# An antibody Fv against a Frigidibacter glutaredoxin domain

A cysteine in a loop, the first of the CxxC motif typical of glutaredoxins, marks the site examined here on a glutaredoxin domain-containing protein from Frigidibacter. All structures and binding outcomes came from computer prediction, and none was measured.

Target: MSHNHIELFTTPTCPDCVILKRWLEAQGLVYIERDLRNPGIAEEARRRTGLRIAPITIIDGKALWGPAADQIARLRPLIGVAHAD

Starting Fv: VH: QVQLKQSDAELVKPGASVKISCKASGYTLDVAWSHWVKQKPEQGLDWIGYIDTLFGEPKYNEKFKDKVTLTADKSSSTASMHLNSLTSEDSAVYFCKRVYYMYDYWGQGTTLTVSS VL: DILMTQSHKFMSTSVGDRVSITCKASQDIGFFLAWYQQKPGRSPKVLIYSADIRYTGVPDRFTGSGSGTDFTLTISNVQSEDLTDYFCQQDYEPPLTFGVGTKLELK

Co-folded model of the target and the binder:
């Protein structure tokens, strides 16, 4: 059974972040949420990706960004589980 | 290519209720938040709240929670704001704004005039 | 609620000048600040988001700077169409409050 390491950089007022979290949870996937309002987290995200925009998904060391729908499309082949969209 | 069209200007009597609609074309709203903003003449902008079009869960600025009800219909790509118990203080231009990732799309505004 | 203060309601300038409009937040909001332009009778347009990122299609003469509590919108080489209203807004936490605006006028 594959087990992905997922980090999700979010803010509380980000609509795509809510969609991504709900989708990941619906897939039964565990993820670590990183709040970009924390200056240390924001600086880390900037260093790793060059971005200060939510959401950013890190999956098994790969960074994904863009609208939730685009990220979900890119996530499906990476997670190795049944897709529900 | 995304366009937001708001409903036409309204002239209403005190104590009435009104519904202001905001319909998206050129893109679906099932992954976006609809924000609402009030602007009185010669005054700043007041953030009213938002609603997501997928889950229908509104969030209100506390100062508007008893005045406003936000709804969304993803099948028609329409978000709506209901204003109740209207007074002259509700006379303003009301804007909808859609937030999709980093993109901002604004409606043209709807003028509400509350007059006896 | 986070108070957004634009200390100058009006600012005078000339075409070709460089002007800076300021906005101060009542608490540290990181980089969660947007700048809007609004012409009379029109809806607002976003110029800058995340404090310093220019929105698609916005001319290079518009520059955002700052983080934390002190933010600046700088307009270099002011054009006649720039003589209008500018608002800041925080998107750190609800309610997503605006500054009262700064009207840029011809000197």
């Amino acid at each position: 059974m594959s087990h992905n390491h997922i980090e999700l950089f979010t803010t509380p007022t980000c609509p795509d972040c809510v969609i991504l979290k709900r989708w990941l949870e619906a897939q039964g996937l565990v993820y670590i949420e990183r709040d970009l309002r924390n200056p240390g987290i924001a600086e880390e995200a900037r260093r790793r990706t060059g971005l200060r925009i939510a959401p950013i998904t890190i999956i098994d060391g790969k960074a994904l960004w863009g609208p939730a729908a685009d990220q979900i499309a890119r996530l499906r082949p990476l997670i190795g589980v049944a897709h529900a969209d | 290519q995304v366009q937001l069209k708001q409903s036409d200007a309204e002239l209403v009597k005190p104590g009435a209720s009104v519904k202001i609609s905001c319909k998206a074309s050129g893109y679906t709203l099932d992954v976006a938040w609809s924000h609402w903003v009030k602007q009185k003449p010669e005054q700043g902008l007041d953030w009213i709240g938002y609603i997501d079009t997928l889950f229908g869960e509104p969030k209100y600025n506390e100062k508007f929670k008893d005045k406003v009800t936000l709804t969304a219909d993803k099948s028609s790509s329409t978000a709506s704001m209901h204003l109740n118990s209207l007074t002259s203080e509700d006379s303003a231009v009301y804007f909808c704004k859609r937030v999709y990732y980093m993109y901002d799309y604004w409606g043209q505004g709807t003028t509400l005039t509350v007059s006896s | 609620d986070i108070l957004m203060t634009q200390s100058h309601k009006f600012m005078s300038t000339s075409v070709g000048d460089r002007v800076s409009i300021t906005c101060k937040a009542s608490q540290d909001i990181g980089f969660f600040l947007a700048w809007y332009q609004q012409k009379p009778g029109r809806s607002p347009k976003v110029l800058i988001y995340s404090a310093d990122i220019r929105y698609t299609g916005v001319p290079d003469r518009f520059t955002g700077s700052g983080s934390g509590t002190d933010f600046t919108l700088t307009i270099s080489n002011v054009q006649s169409e720039d003589l209008t209203d500018y608002f800041c807004q925080q998107d750190y936490e609800p309610p997503l409050t605006f500054g009262v605006g700064t009207k840029l006028e011809l000197k």

Residues are numbered sequentially along each chain, without an antibody numbering scheme.

## Light F32D and light E93L

The first variant put an acid in CDR-L1 and removed one from CDR-L3. The starting design had no reliable pose, so the old contacts were unknown. Together the mutations were predicted to hurt binding and were dropped. The pose remained uncertain, and neither could be blamed alone.

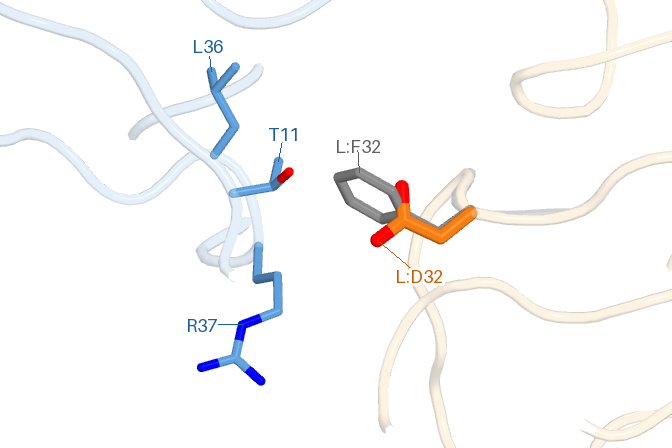
Light F32D near target T11, L36 and R37, with the old side chain gray, the new one orange and target residues blue. Only one of the repeated predictions is pictured each time, with dashes for its possible hydrogen bonds; the text goes by what most predictions agree on, which may be fewer bonds.

## Heavy Y101S and light Y49F

These mutations shrank a CDR-H3 tyrosine and took the hydroxyl from a framework tyrosine, neither with known contacts. Bearing both, the Fv was expected to bind less strongly than the starting design. No dependable pose emerged to explain why.

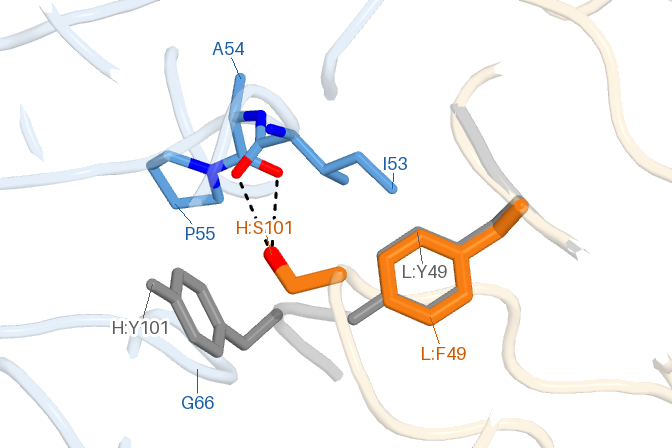
Heavy Y101S and light Y49F, with the old binder laid onto the new pose near target I53, A54, P55 and G66.

## Light D52R

This mutation reversed a charge in CDR-L2, where the aspartate had no established partner. Following it, modelled binding was looser. The Fv still could not be placed with confidence, and the aspartate stayed.

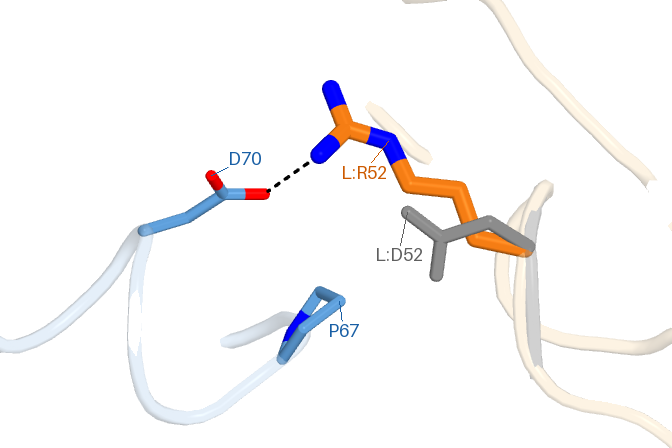
Light D52R near target P67 and D70, with the old binder laid onto the new pose.

## Light L96R

A CDR-L3 leucine, its contacts also unknown, became a long, charged arginine. The computed interface was likely worse than that of the starting design, which remained the best design so far. Again the pose was too uncertain to interpret.

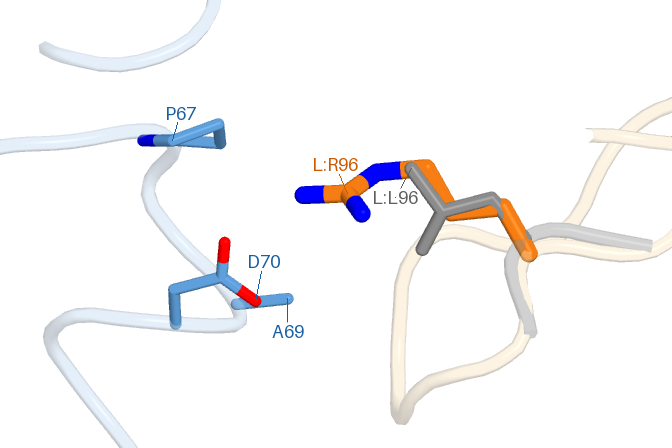
Light L96R near target P67, A69 and D70, with the old binder laid onto the new pose.

## Heavy M102Y and light F31W

Larger aromatics replaced a CDR-H3 methionine and a CDR-L1 phenylalanine, neither with a defined partner. The pair was predicted to help binding greatly, giving a new best design so far.

A credible pose appeared. Heavy Y102 lay against target I53 and hydrogen-bonded to the backbone of A54, while light W31 rested on target L36 and R52. Broad rings probably suited these aliphatic surfaces, though this variant could not apportion the credit.

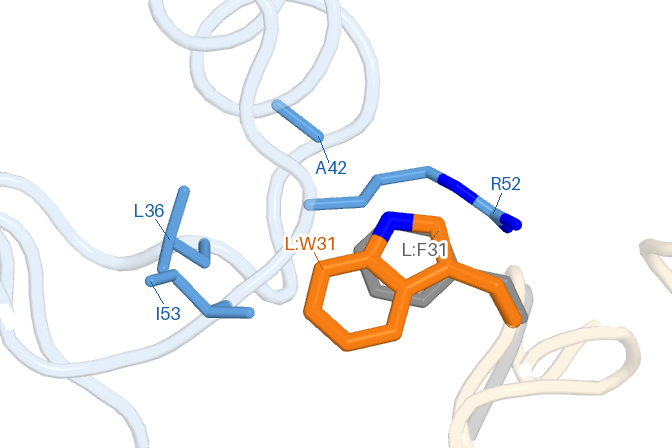
Light F31W beside target L36, A42, R52 and I53.

## Heavy Y100N

Asparagine replaced a CDR-H3 tyrosine that lay against target D16 and P67. With this mutation, the Fv was expected to bind less strongly, and tyrosine was kept. The asparagine only grazed D16, and heavy Y102 traded target I53 for P67. A short amide probably could not cover the proline as the ring had.

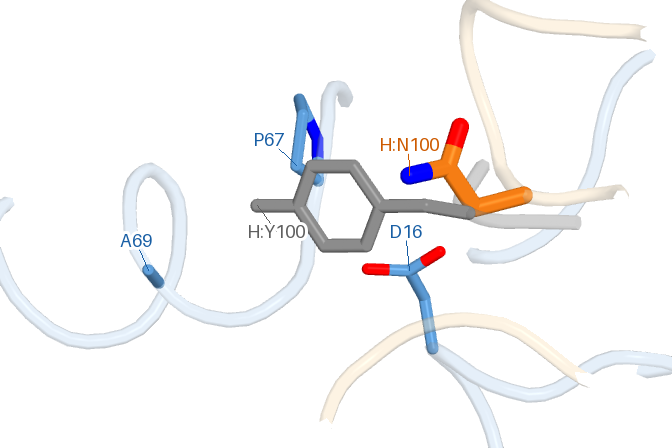
Heavy Y100N beside target D16, P67 and A69.

## Light P94F

In CDR-L3, a proline touching target T13 became phenylalanine. After this change, modelled binding was tighter, and the variant became the best design so far. The new ring also met T13, although heavy Y100 lost target D16. Phenylalanine may have buried more of the threonine, but the contacts alone did not explain the gain.

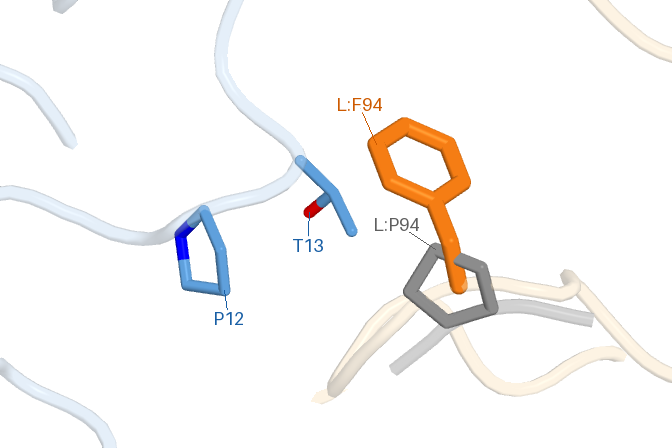
Light P94F beside target P12 and T13.

## Light W31F

This mutation restored the original phenylalanine where tryptophan now covered target R52 and I53. The predicted interface was likely poorer than that of the best design so far, so tryptophan stayed.

Phenylalanine touched target A42 and R52 but not I53. Light S50 lost its hydrogen bond to the target R52 backbone, while heavy V99 gained contact with target P15. The larger indole apparently braced this loop better, suggesting that it had contributed to the earlier paired gain.

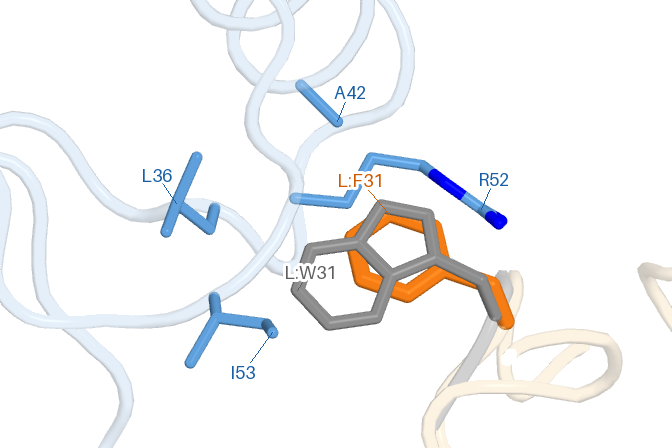
Light W31F beside target L36, A42, R52 and I53.

## Heavy Y102E

Glutamate replaced the tyrosine that contacted target I53 and the A54 backbone. The mutation was computed to hurt binding and was discarded.

The pose shifted, with glutamate hydrogen-bonding to target T11 and touching T13 and C14. Heavy W33 lost those last two residues, and heavy V31 lost target I19. The new polar contact probably did not repay the disrupted packing.

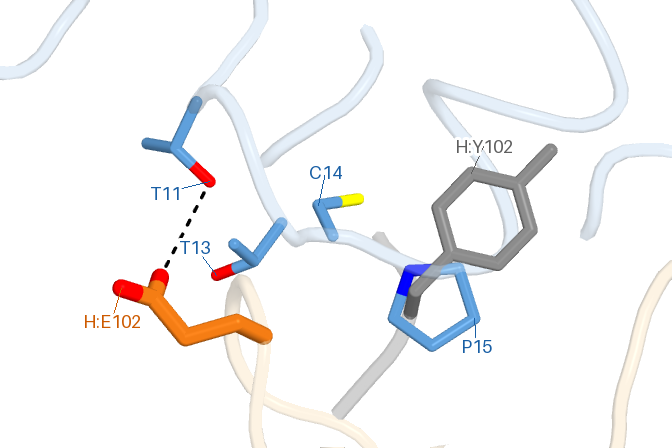
Heavy Y102E near target T11, T13, C14 and P15, with the old binder laid onto the new pose.

## Heavy V31T

A CDR-H1 valine resting on target I19 became threonine, similar in shape but polar. Carrying it, the Fv bound with about the same predicted strength, and valine was retained. Threonine merely brushed target P15, and light W31 lost target I53. The valine contact therefore seemed to matter little.

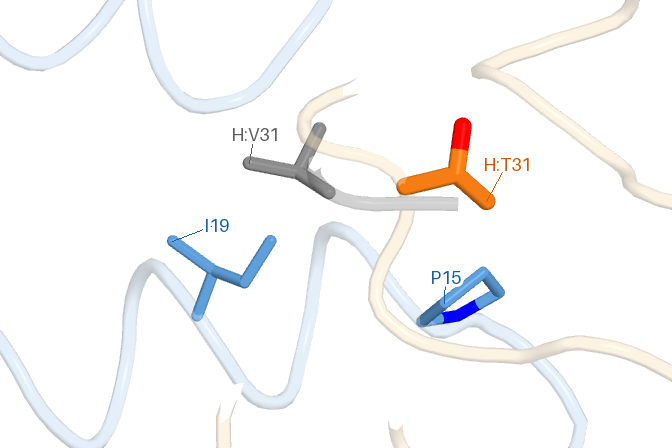
Heavy V31T beside target P15 and I19.

## Heavy Y101I

Isoleucine replaced a tyrosine that lay against target D16, P55, G66 and P67. Its backbone had hydrogen-bonded to D16, and its side chain to the G66 backbone. Following the mutation, the Fv was expected to bind about as tightly as the best design so far, which stood.

Isoleucine touched only target I53, but heavy Y102 took over G66 and P67, and heavy D52 formed a salt bridge with target R22. The contacts of heavy V31, light S50 and light E93 with target I19, R52 and R37, respectively, were lost. Gains and losses apparently balanced.

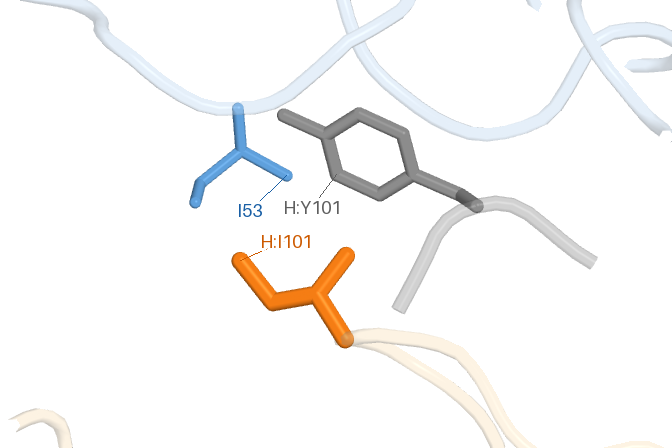
Heavy Y101I beside target I53, with the old binder laid onto the new pose.

## Heavy Y100H

Histidine replaced the tyrosine lying on target P67. The modelled interface was likely worse, and the variant was set aside. Histidine made only glancing contact with target D16 and P67. Like asparagine, it was probably too small and polar to cover the proline.

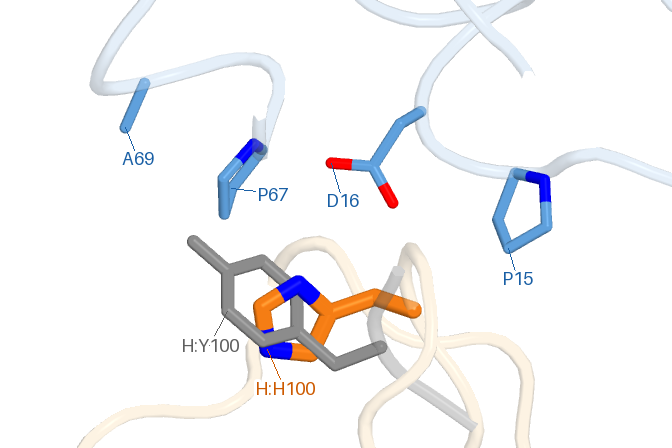
Heavy Y100H beside target P15, D16, P67 and A69.

## Heavy F55H

This CDR-H2 phenylalanine, which lay on target I19 and R22, became histidine. The mutation was predicted to hurt binding severely and was rejected. No reliable pose remained. A polar imidazole presumably made a poor partner for the isoleucine and the arginine's aliphatic stem.

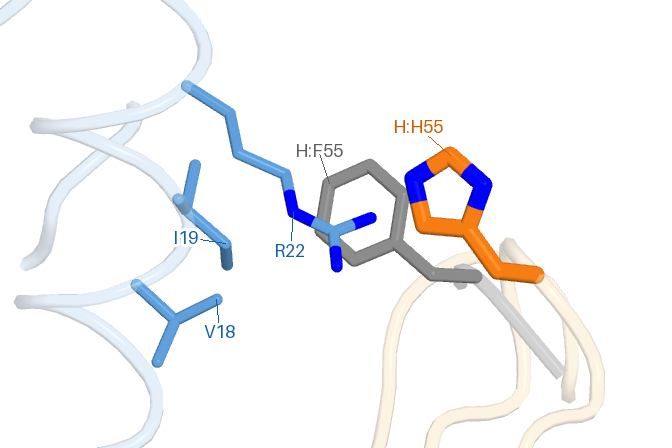
Heavy F55H near target V18, I19 and R22, with the variant laid onto the earlier design's pose.

## Light F32M

Methionine replaced a CDR-L1 phenylalanine nestled against target T11, L36 and R37. Bearing it, the Fv was expected to bind more strongly and became the best design so far. The partners were unchanged, so the reason was uncertain, but a flexible hydrophobic chain may have fitted among them better than a rigid ring.

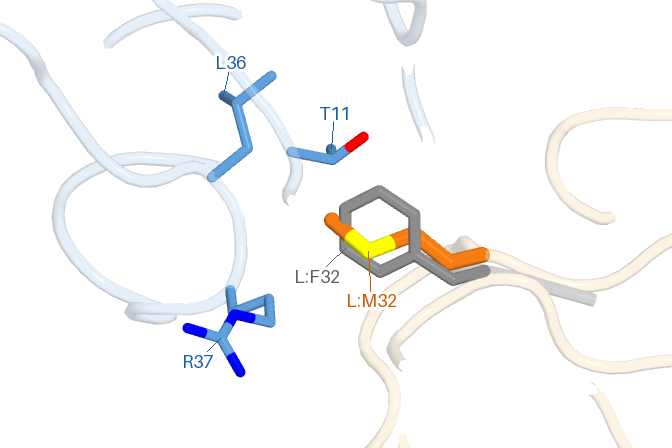
Light F32M beside target T11, L36 and R37.

## Heavy F55W

Tryptophan replaced the CDR-H2 phenylalanine, which now touched only target R22. After this mutation, computed binding was far looser, and phenylalanine stayed. Tryptophan still met R22, so the contacts did not explain the loss. Taken with the histidine variant, this suggested a need for both the size and the nonpolar character of a phenyl ring.

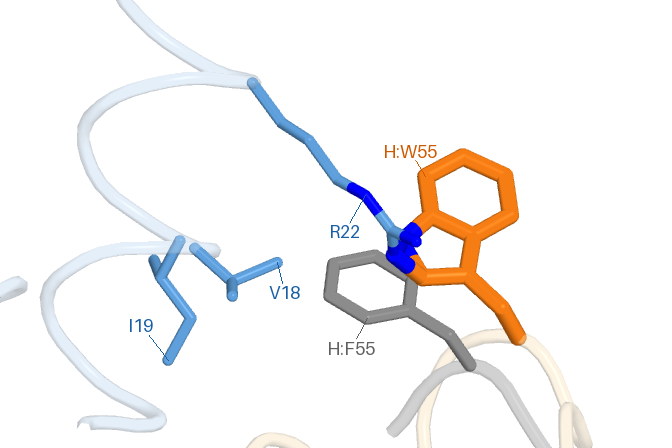
Heavy F55W beside target V18, I19 and R22.

## The final design

The best design overall carried heavy M102Y and light F31W, F32M and P94F. It had a confidently modelled interface and was predicted to bind far better than the start.

Final Fv: VH: QVQLKQSDAELVKPGASVKISCKASGYTLDVAWSHWVKQKPEQGLDWIGYIDTLFGEPKYNEKFKDKVTLTADKSSSTASMHLNSLTSEDSAVYFCKRVYYYYDYWGQGTTLTVSS VL: DILMTQSHKFMSTSVGDRVSITCKASQDIGWMLAWYQQKPGRSPKVLIYSADIRYTGVPDRFTGSGSGTDFTLTISNVQSEDLTDYFCQQDYEFPLTFGVGTKLELK

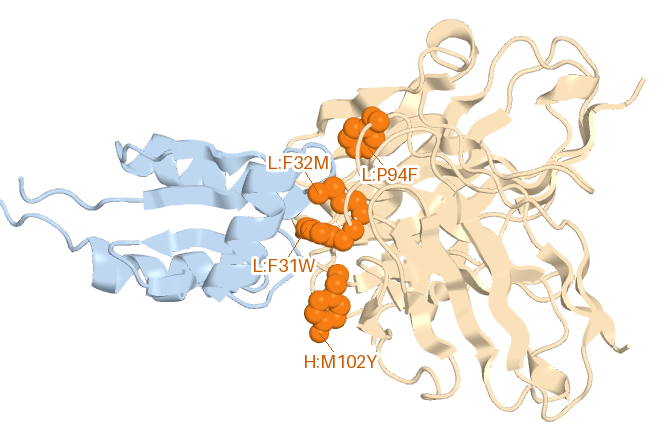
The final complex, with the target pale blue, the binder pale orange and side chains that differ from the start as orange spheres.

## What the target wants from a binder

The predictions favored broad hydrophobic coverage. On the light chain, this meant tryptophan at 31 over target L36, R52 and I53, methionine at 32 against T11, L36 and R37, and phenylalanine at 94 on T13. On the heavy chain, it meant phenylalanine at 55 against target R22 and tyrosine at 100 over P67. Tyrosine also outperformed glutamate at heavy 102, despite making no clear contact in the final model.

In that model, heavy W33 covered the target loop around C14, and heavy Y101 spanned target I53 to P55, G66 and P67. Heavy E57, light D52 and light E93 formed salt bridges with target R22, R52 and R37, respectively, although their individual worth was not established in this pose.

Heavy 31 tolerated threonine, and heavy 101 isoleucine. The predictions argued against smaller polar residues at heavy 100, a smaller ring at light 31 and, most strongly, histidine or tryptophan at heavy 55.